Nanobody replacements against a Knr4/Smi1-like protein

The target is a Knr4/Smi1-like domain-containing protein from Stenotrophomonas.

Target sequence: MGMQPFAEWYPDSPLADVARRALTGTLDWCGVPGASEQAIVDAEKRLGVRLPKSYRDFLKVSNGFAMPGRFIDILLPVELIRPFGQDNEEIVQIRRELVVDPVVEAFEYHLDRAIQVSGTPQMGDDFILLDTHHSTALNECDAHLYSRVDIDWYASFAHLMAEKATFNL

Starting nanobody, numbered sequentially along the chain: QLQLVESGGGLVQAGGSMRLSCAASGTLTIDLMGWHRQAPGKQRELVAKIDDYGASYGDSVKGRFTISRDNTKNTVYLQMNSLKVEDTAVYYCAFVPDDDIDTEYWGQGTQVTVSS

The predicted pose of the binder on its target:
């Protein structure tokens, strides 16, 4: 489902063809060539953040990934990651209005600046979000799985993926 | 390759303030600068970090601590306000080079003791 909207939104992405073909069940590997260091640096400058080590390491293996039928259908190429508020202003406003203490609930209060690394513009998506303003390790940042009913916290992108994704790679 | 010299620290009353500093000797390009702490019998935890894009903080110090840096002196600072007895720990500065995010250089640590 999310695979077809990705290819429609971003038909020139190398991941578009992989996303279409992943739905057929014929691929052993649903990734693409890794991002260059320069592509990652360009995204960091565009976003005004330093991306965490575990996510940078993933991007160097595969610049995006198609996971049809999983908790997240697509991981975005680094050129397409964006602030969550860019495409989700209504969600951001609703969540902010529910915050009681912006210092204690800082992630949810500032949800618009979280870096969206998964999903496409479509109703009902869950999202993987990176919080570059909080971390438990120097070279990482907190990762969150946003769903319509909850936001789950993880110490890093790697922790989230290890907990929620069962890759038989 | 880097030598890190920490300063500040010592004894302070609860509710008080203290400023730590950490200077790097040498000319390496530094990507990340930060502070960890370790209380007796506890795991080391990240306190704050700073890079070219801004600062981030651990949950335990929200709204009380501020990290900053002076690029002309290769120095990072930690301003600690509204100190609590629970902030008592050895504080370590750490630096990560621009071209090797896997390598962390650590200071020797400075004791901060907060008395009630």
């Amino acid at each position: 489902m999310g695979m077809q909207p990705f290819a429609e939104w971003y038909p020139d992405s190398p991941l578009a063809d992989v996303a279409r073909r992943a739905l057929t069940g014929t691929l052993d590997w649903c990734g693409v060539p890794g991002a260059s260091e320069q592509a990652i640096v360009d995204a960091e400058k565009r976003l005004g953040v330093r991306l965490p080590k575990s996510y940078r390491d993933f991007l160097k293996v595969s610049n995006g990934f198609a996971m049809p039928g999983r908790f997240i259908d697509i991981l975005l190429p680094v050129e397409l990651i964006r602030p969550f508020g860019q495409d989700n202003e209504e969600i951001v406003q609703i969540r902010r209005e529910l915050v009681v203490d912006p210092v204690v609930e800082a992630f949810e209060y500032h949800l618009d600046r979280a870096i969206q690394v998964s999903g496409t513009p479509q109703m009902g998506d869950d999202f993987i979000l990176l919080d570059t303003h909080h971390s438990t390790a120097l070279n990482e940042c907190d990762a969150h799985l946003y769903s319509r009913v909850d936001i789950d916290w993880y110490a890093s992108f790697a922790h989230l993926m290890a907990e929620k994704a069962t890759f038989n790679l | 390759q880097l030598q890190l010299v920490e300063s500040g620290g010592g004894l302070v009353q609860a509710g008080g303030s203290m400023r730590l500093s950490c200077a790097a000797s040498g000319t390496l390009t530094i990507d990340l600068m930060g502070w960890h702490r370790q209380a007796p019998g506890k795991q080391r935890e990240l306190v704050a970090k700073i890079d070219d894009y801004g600062a981030s903080y651990g949950d335990s110090v929200k709204g009380r601590f501020t990290i900053s840096r002076d690029n002309t002196k290769n120095t990072v600072y930690l301003q600690m306000n509204s100190l609590k007895v629970e902030d008592t720990a050895v504080y370590y500065c750490a630096f990560v080079p621009d071209d090797d995010i896997d390598t962390e250089y650590w200071g020797q640590g400075t004791q901060v003791t907060v008395s009630s």

Every structure and binding effect below is computed rather than measured, and is best read as a plausible estimate.

Round 1. The starting nanobody is the first working design. How does it respond to D102E and E104K in CDR3?

Result: It is predicted to bind far worse. Binder D102 had a salt bridge with target K53 and E104 rested against target L138, but the variant cannot be placed reliably. Lengthening one acid or reversing the charge of the other could be responsible.

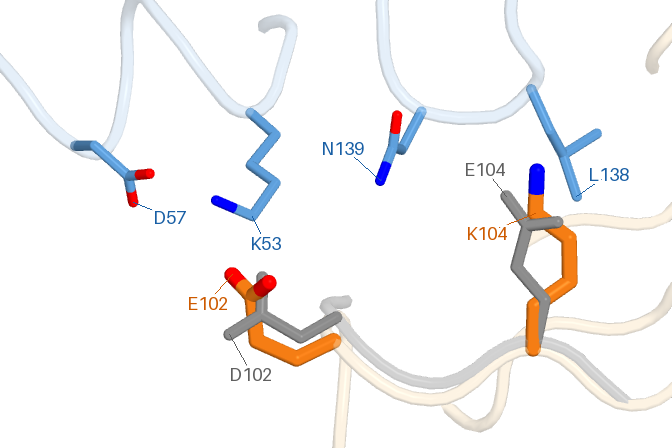
D102E and E104K on the earlier pose near target K53, D57, L138 and N139, with old side chains gray, new ones orange and target residues blue. The close-ups each come from a single predicted structure, whose polar contacts are dashed; only those that persist from model to model count as bonds in the text.

Round 2. What follows from G34Y in CDR1 with S56M in CDR2?

Result: The pair underperforms badly in silico. Binder G34 grazed target L138 and S56 lay against target H133; now no dependable binding mode emerges. Tyrosine may not fit where glycine sat, though neither replacement is tested alone.

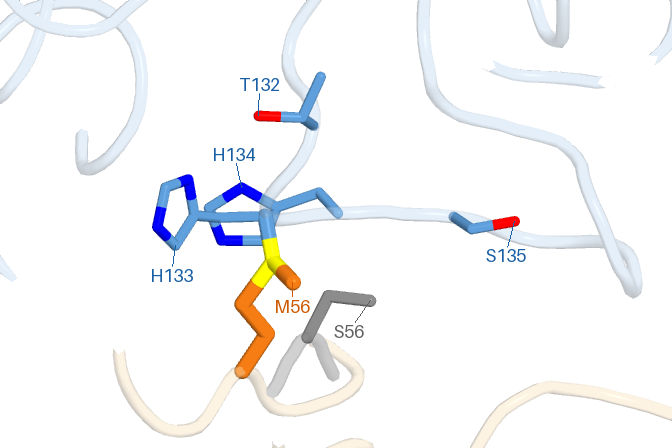
S56M beside target T132, H133, H134 and S135.

Round 3. How does the nanobody fare with Y53G in CDR2 and I101R in CDR3?

Result: It is predicted to bind better, and both replacements enter the working design. Binder Y53 covered target E44, K45, G48, V49 and R50, whereas glycine only brushes G48. Binder I101 touched target K53; arginine instead forms salt bridges with target E37 and E44 and lies along target R56, despite the nearby positive charges of R50 and R56. Binder D102 switches its salt bridge from target K53 to R56. The new charge pairs may help, but so may removing the tyrosine.

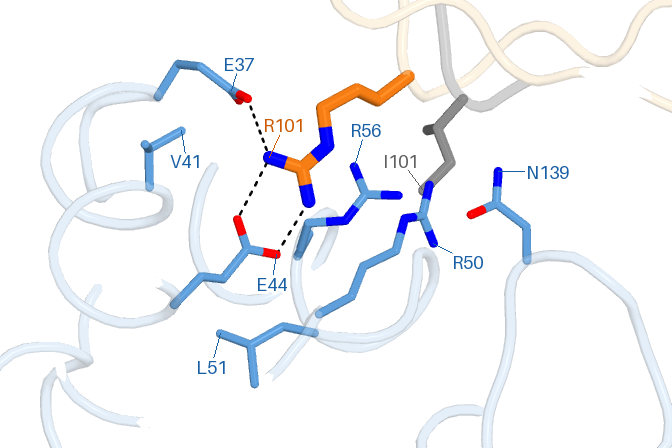
I101R among target E37, E44, R50, R56 and N139.

Round 4. What does D51Q in CDR2 do?

Result: Predicted binding is about the same, so the working design keeps D51. Both side chains lean on target R50, and an added contact between binder V96 and target L138 brings no evident benefit. In this pose, position 51 apparently does not need a charge.

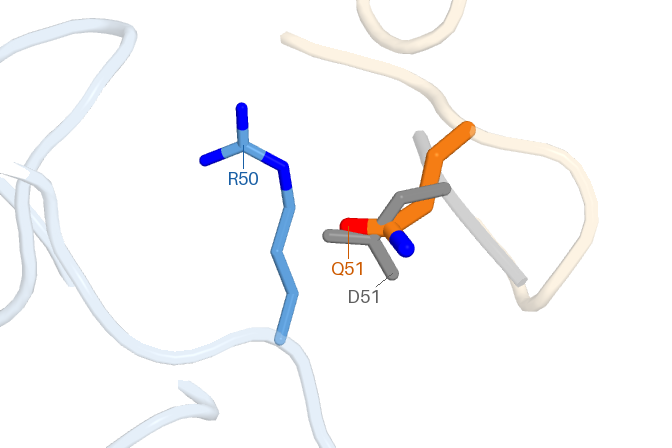
D51Q next to target R50.

Round 5. What is the effect of S56V in CDR2?

Result: It outperforms the working design in silico and is carried forward. Serine only skimmed target H133 and S135, while valine sits against target H133 and H134. Its compact, nonpolar branch probably covers the histidine rings better, outweighing a lost contact between binder L46 and target A137.

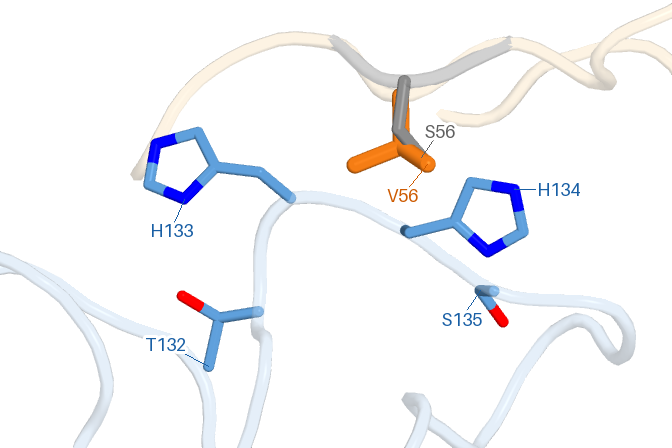
S56V alongside target T132 to S135.

Round 6. How does L32E in CDR1 compare?

Result: The variant is predicted to bind far worse. Leucine touched target R50 and L138. Glutamate still meets L138, and adds a salt bridge to R50 and a hydrogen bond to the target N139 backbone. However, target L138 loses its contact with binder L46 and its backbone hydrogen bond with binder K49. The new polar bonds may not repay these losses and the cost of stripping water from a charge beside a hydrophobic residue.

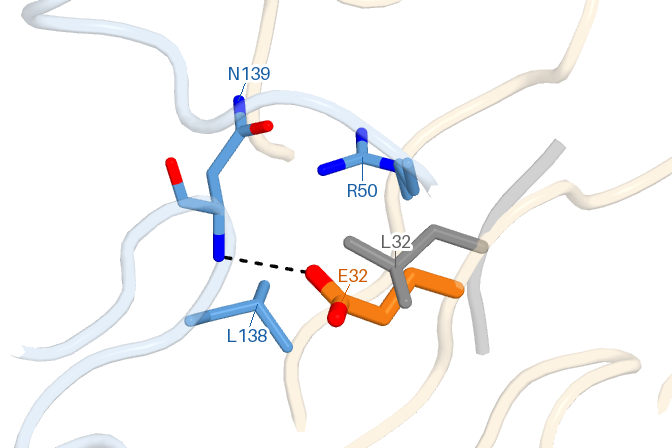
L32E with target R50, L138 and N139.

Round 7. What about L32P at the same position?

Result: It underperforms by a wide margin in silico. Proline holds no lasting contact with the target, the nanobody shifts, and binder D31, L46 and D59 lose their packing against target R50, L138 and H134, respectively. Proline lacks leucine's reach and restricts the backbone, which may distort CDR1.

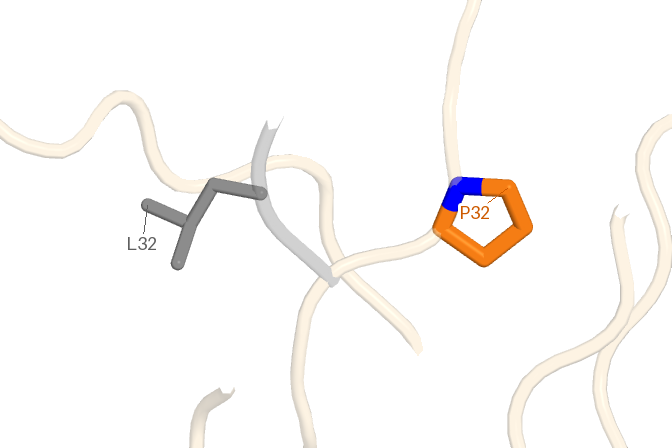
L32P, with the old binder laid onto the new pose and no target residue close enough to draw.

Round 8. What happens with D31Q in CDR1 and V56S in CDR2?

Result: The combination is predicted to bind worse. Binder D31 had a salt bridge with target R50, which neutral glutamine scarcely reaches. Serine gives up valine's fit against target H133 and H134. Undoing round 5 could explain the decline by itself, so the cost of D31Q is uncertain.

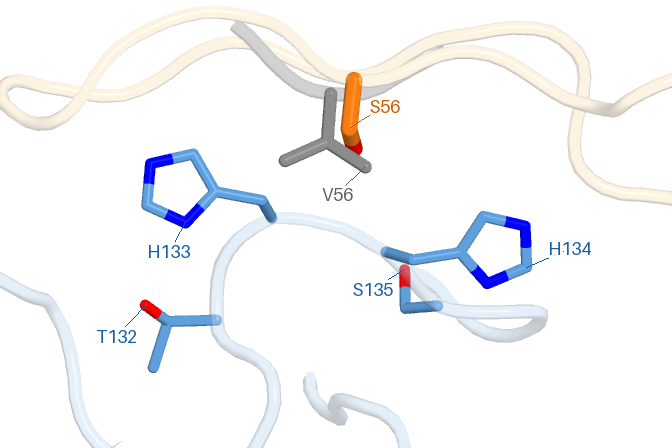
V56S near target T132 to S135.

Round 9. How does D31Q do when paired with R101W in CDR3?

Result: In silico, this pair falls far below the working design. The salt bridge from binder D31 to target R50 goes, as do those from binder R101 to target E37 and E44. Tryptophan settles against target R50 and K53 in a shifted pose, where binder H36 gains hydrogen bonds to target S135 but binder L32 leaves R50. Lost charge pairing may contribute, though the replacements cannot be judged separately.

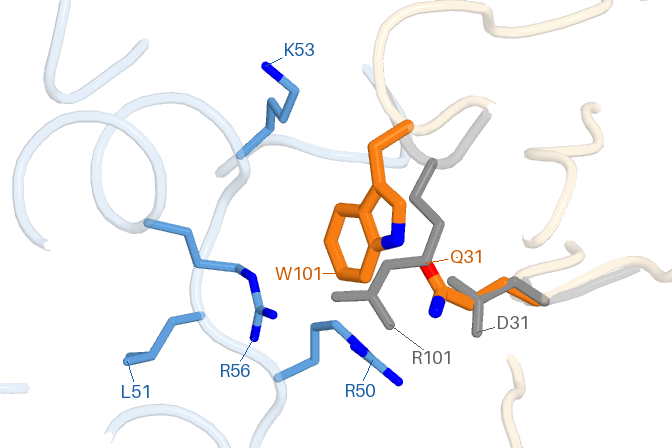
R101W and D31Q near target R50, L51, K53 and R56, with the old binder laid onto the new pose.

Round 10. What comes of L32Q in CDR1?

Result: It underperforms the working design in silico. Glutamine trades leucine's contacts with target R50 and L138 for a hydrogen bond to target N139, and binder L46 also parts from L138. The penalty is milder than with glutamate, consistent with a site that prefers a nonpolar side chain and tolerates an amide better than an acid.

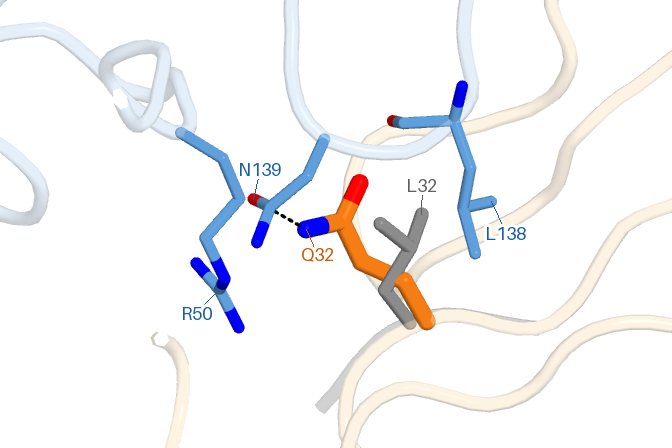
L32Q beside target R50, L138 and N139.

Round 11. Where do D31Y in CDR1 and R101D in CDR3 lead?

Result: Predicted binding is far worse. The original residues formed salt bridges, D31 with target R50 and R101 with target E37 and E44, and the variant has no trustworthy placement. Tyrosine cannot supply the former charge pairing, and aspartate might be repelled by the glutamates; either could matter.

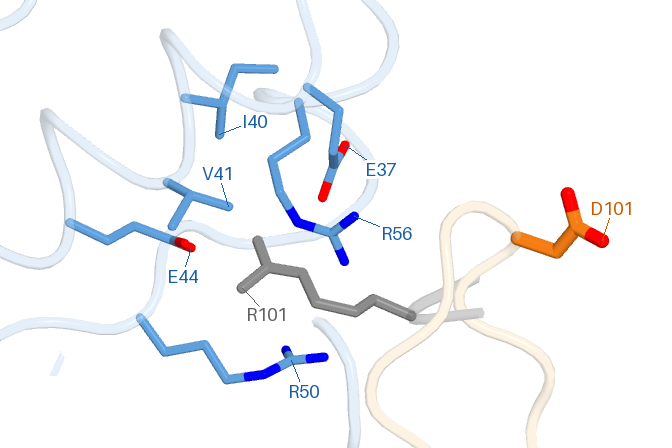
R101D on the earlier pose, near target E37, E44, R50 and R56.

Round 12. What do G34L in CDR1 and V56L in CDR2 do together?

Result: They underperform heavily in silico. Binder G34 lay at the edge of target L138 and V56 against target H133 and H134, but the new complex is too uncertain to interpret. As in round 2, both positions grow at once, suggesting crowding at one or both.

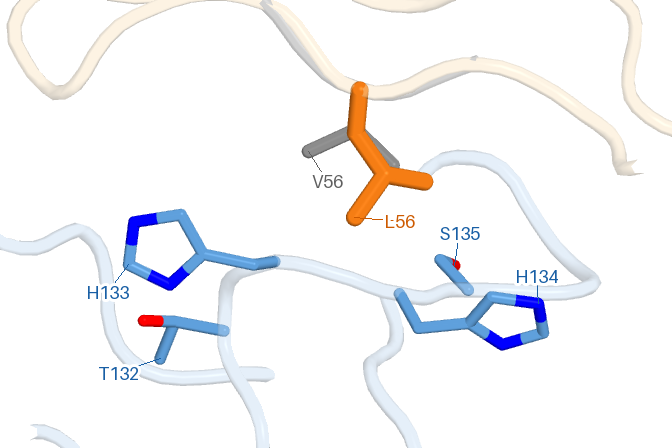
V56L on the earlier pose, beside target T132 to S135.

Round 13. How does K49N in CDR2 turn out?

Result: It is predicted to bind far worse. Lysine lay against target L138 and hydrogen-bonded to target S135 and the backbone of A137, L138 and E140. With asparagine, no convincing complex is found. The shorter, neutral side chain probably cannot replace an amino group that reaches the oxygens along this loop.

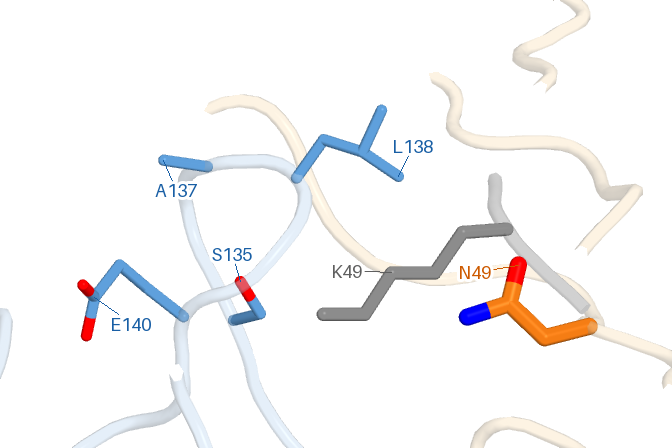
K49N with target S135, A137, L138 and E140.

Round 14. What does R101K in CDR3 change?

Result: The variant outperforms the working design in silico and takes its place. Arginine reached target E37 and E44 but sat close to positive R50 and R56; lysine simply rests against target K53. The nanobody shifts, so that binder H36 hydrogen-bonds to target S135 and binder L32 meets target N139. Less repulsion and a better seat on the loop may outweigh the lost salt bridges. The same H36 bonds appeared in round 9, however, so they are not sufficient alone.

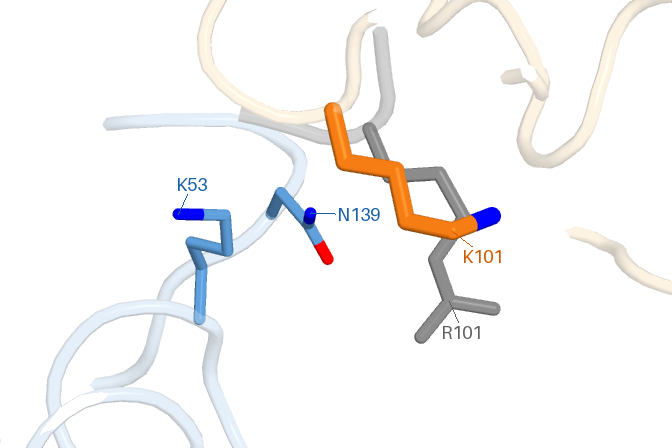
R101K near target K53 and N139, with the old binder laid onto the new pose.

Round 15. How do L32Q and M33L, neighbours in CDR1, perform?

Result: They are predicted to make binding far worse. Binder L32 touched target R50, L138 and N139, while M33 only grazed L138; the variant finds no reliable position. L32Q was already unfavorable in an earlier design, and M33L may add to the damage by disturbing the loop's support.

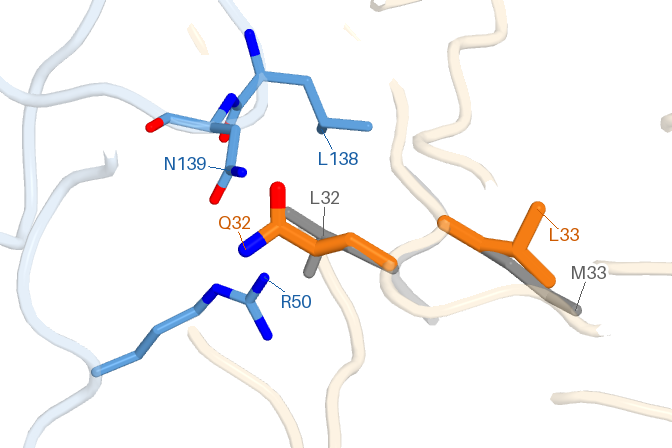
L32Q and M33L on the earlier pose, near target R50, L138 and N139.

Round 16. What is the outcome of A94K with E104Y in CDR3?

Result: The variant greatly underperforms in silico. Both original residues touched target L138, and E104 also met target A137 and hydrogen-bonded to the backbone of L138 and N139. No credible arrangement remains to inspect. Lysine may crowd L138 with a long, charged chain, and tyrosine may fail to reproduce glutamate's backbone bonds.

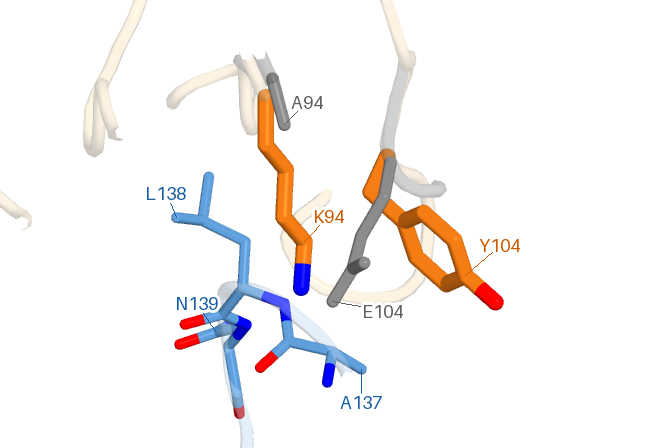
E104Y and A94K on the earlier pose, near target A137, L138 and N139.

Round 17. What happens with L32I in CDR1 and K101R in CDR3?

Result: The pair is predicted to bind worse. Isoleucine keeps leucine's contacts with target R50, L138 and N139. Arginine returns to target E37 and E44, close to R50 and R56, and the pose shifts, breaking the hydrogen bonds from binder H36 to target S135. Reversing round 14 could account for this, leaving the effect of isoleucine unresolved.

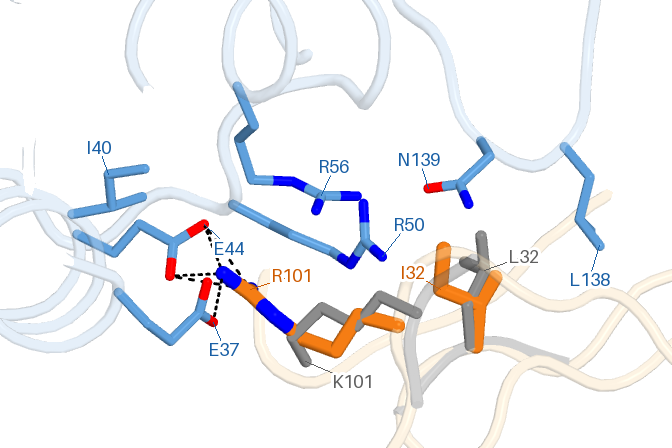
K101R and L32I near target E37, E44, R50, R56, L138 and N139, with the old binder laid onto the new pose.

The best of the series is the working design from round 14. It carries Y53G, S56V and I101K and is predicted to bind far better than the start, with a confidently modelled interface.

Final sequence: QLQLVESGGGLVQAGGSMRLSCAASGTLTIDLMGWHRQAPGKQRELVAKIDDGGAVYGDSVKGRFTISRDNTKNTVYLQMNSLKVEDTAVYYCAFVPDDDKDTEYWGQGTQVTVSS

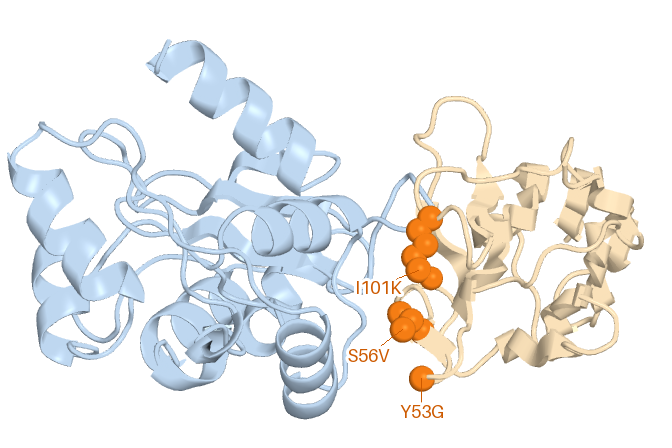
The whole final complex, with the target pale blue, the binder pale orange and side chains that differ from the start as orange spheres.

The predictions favor a binder that surrounds the target loop from H133 to N139. Binder L32, A94 and V96 give target L138 nonpolar neighbours, while binder H36 and E104 hydrogen-bond to the loop. Other framework residues extend the interface, including binder D59, which pairs with target R113. Binder acids also meet target R50, through D31 and D51, and target K53, through D102, although no single replacement shows these charges to be essential.

The clearest predicted preferences in the binder are for hydrophobic leucine at 32, compact valine over serine at 56, lysine over arginine at 101, and lysine at 49, whose role was tested only before the pose shifted in round 14. Glycine at 53 is supported only as part of a pair.

The predictions disfavor polar residues or proline at binder position 32 and a short, neutral side chain at 49. Paired replacements also caution against enlarging 34 and 56 together, replacing E104 along with A94 or D102, and removing the acid at 31 while putting tryptophan or aspartate at 101. Against this target, a close fit around L138 appears to be worth more than an added salt bridge.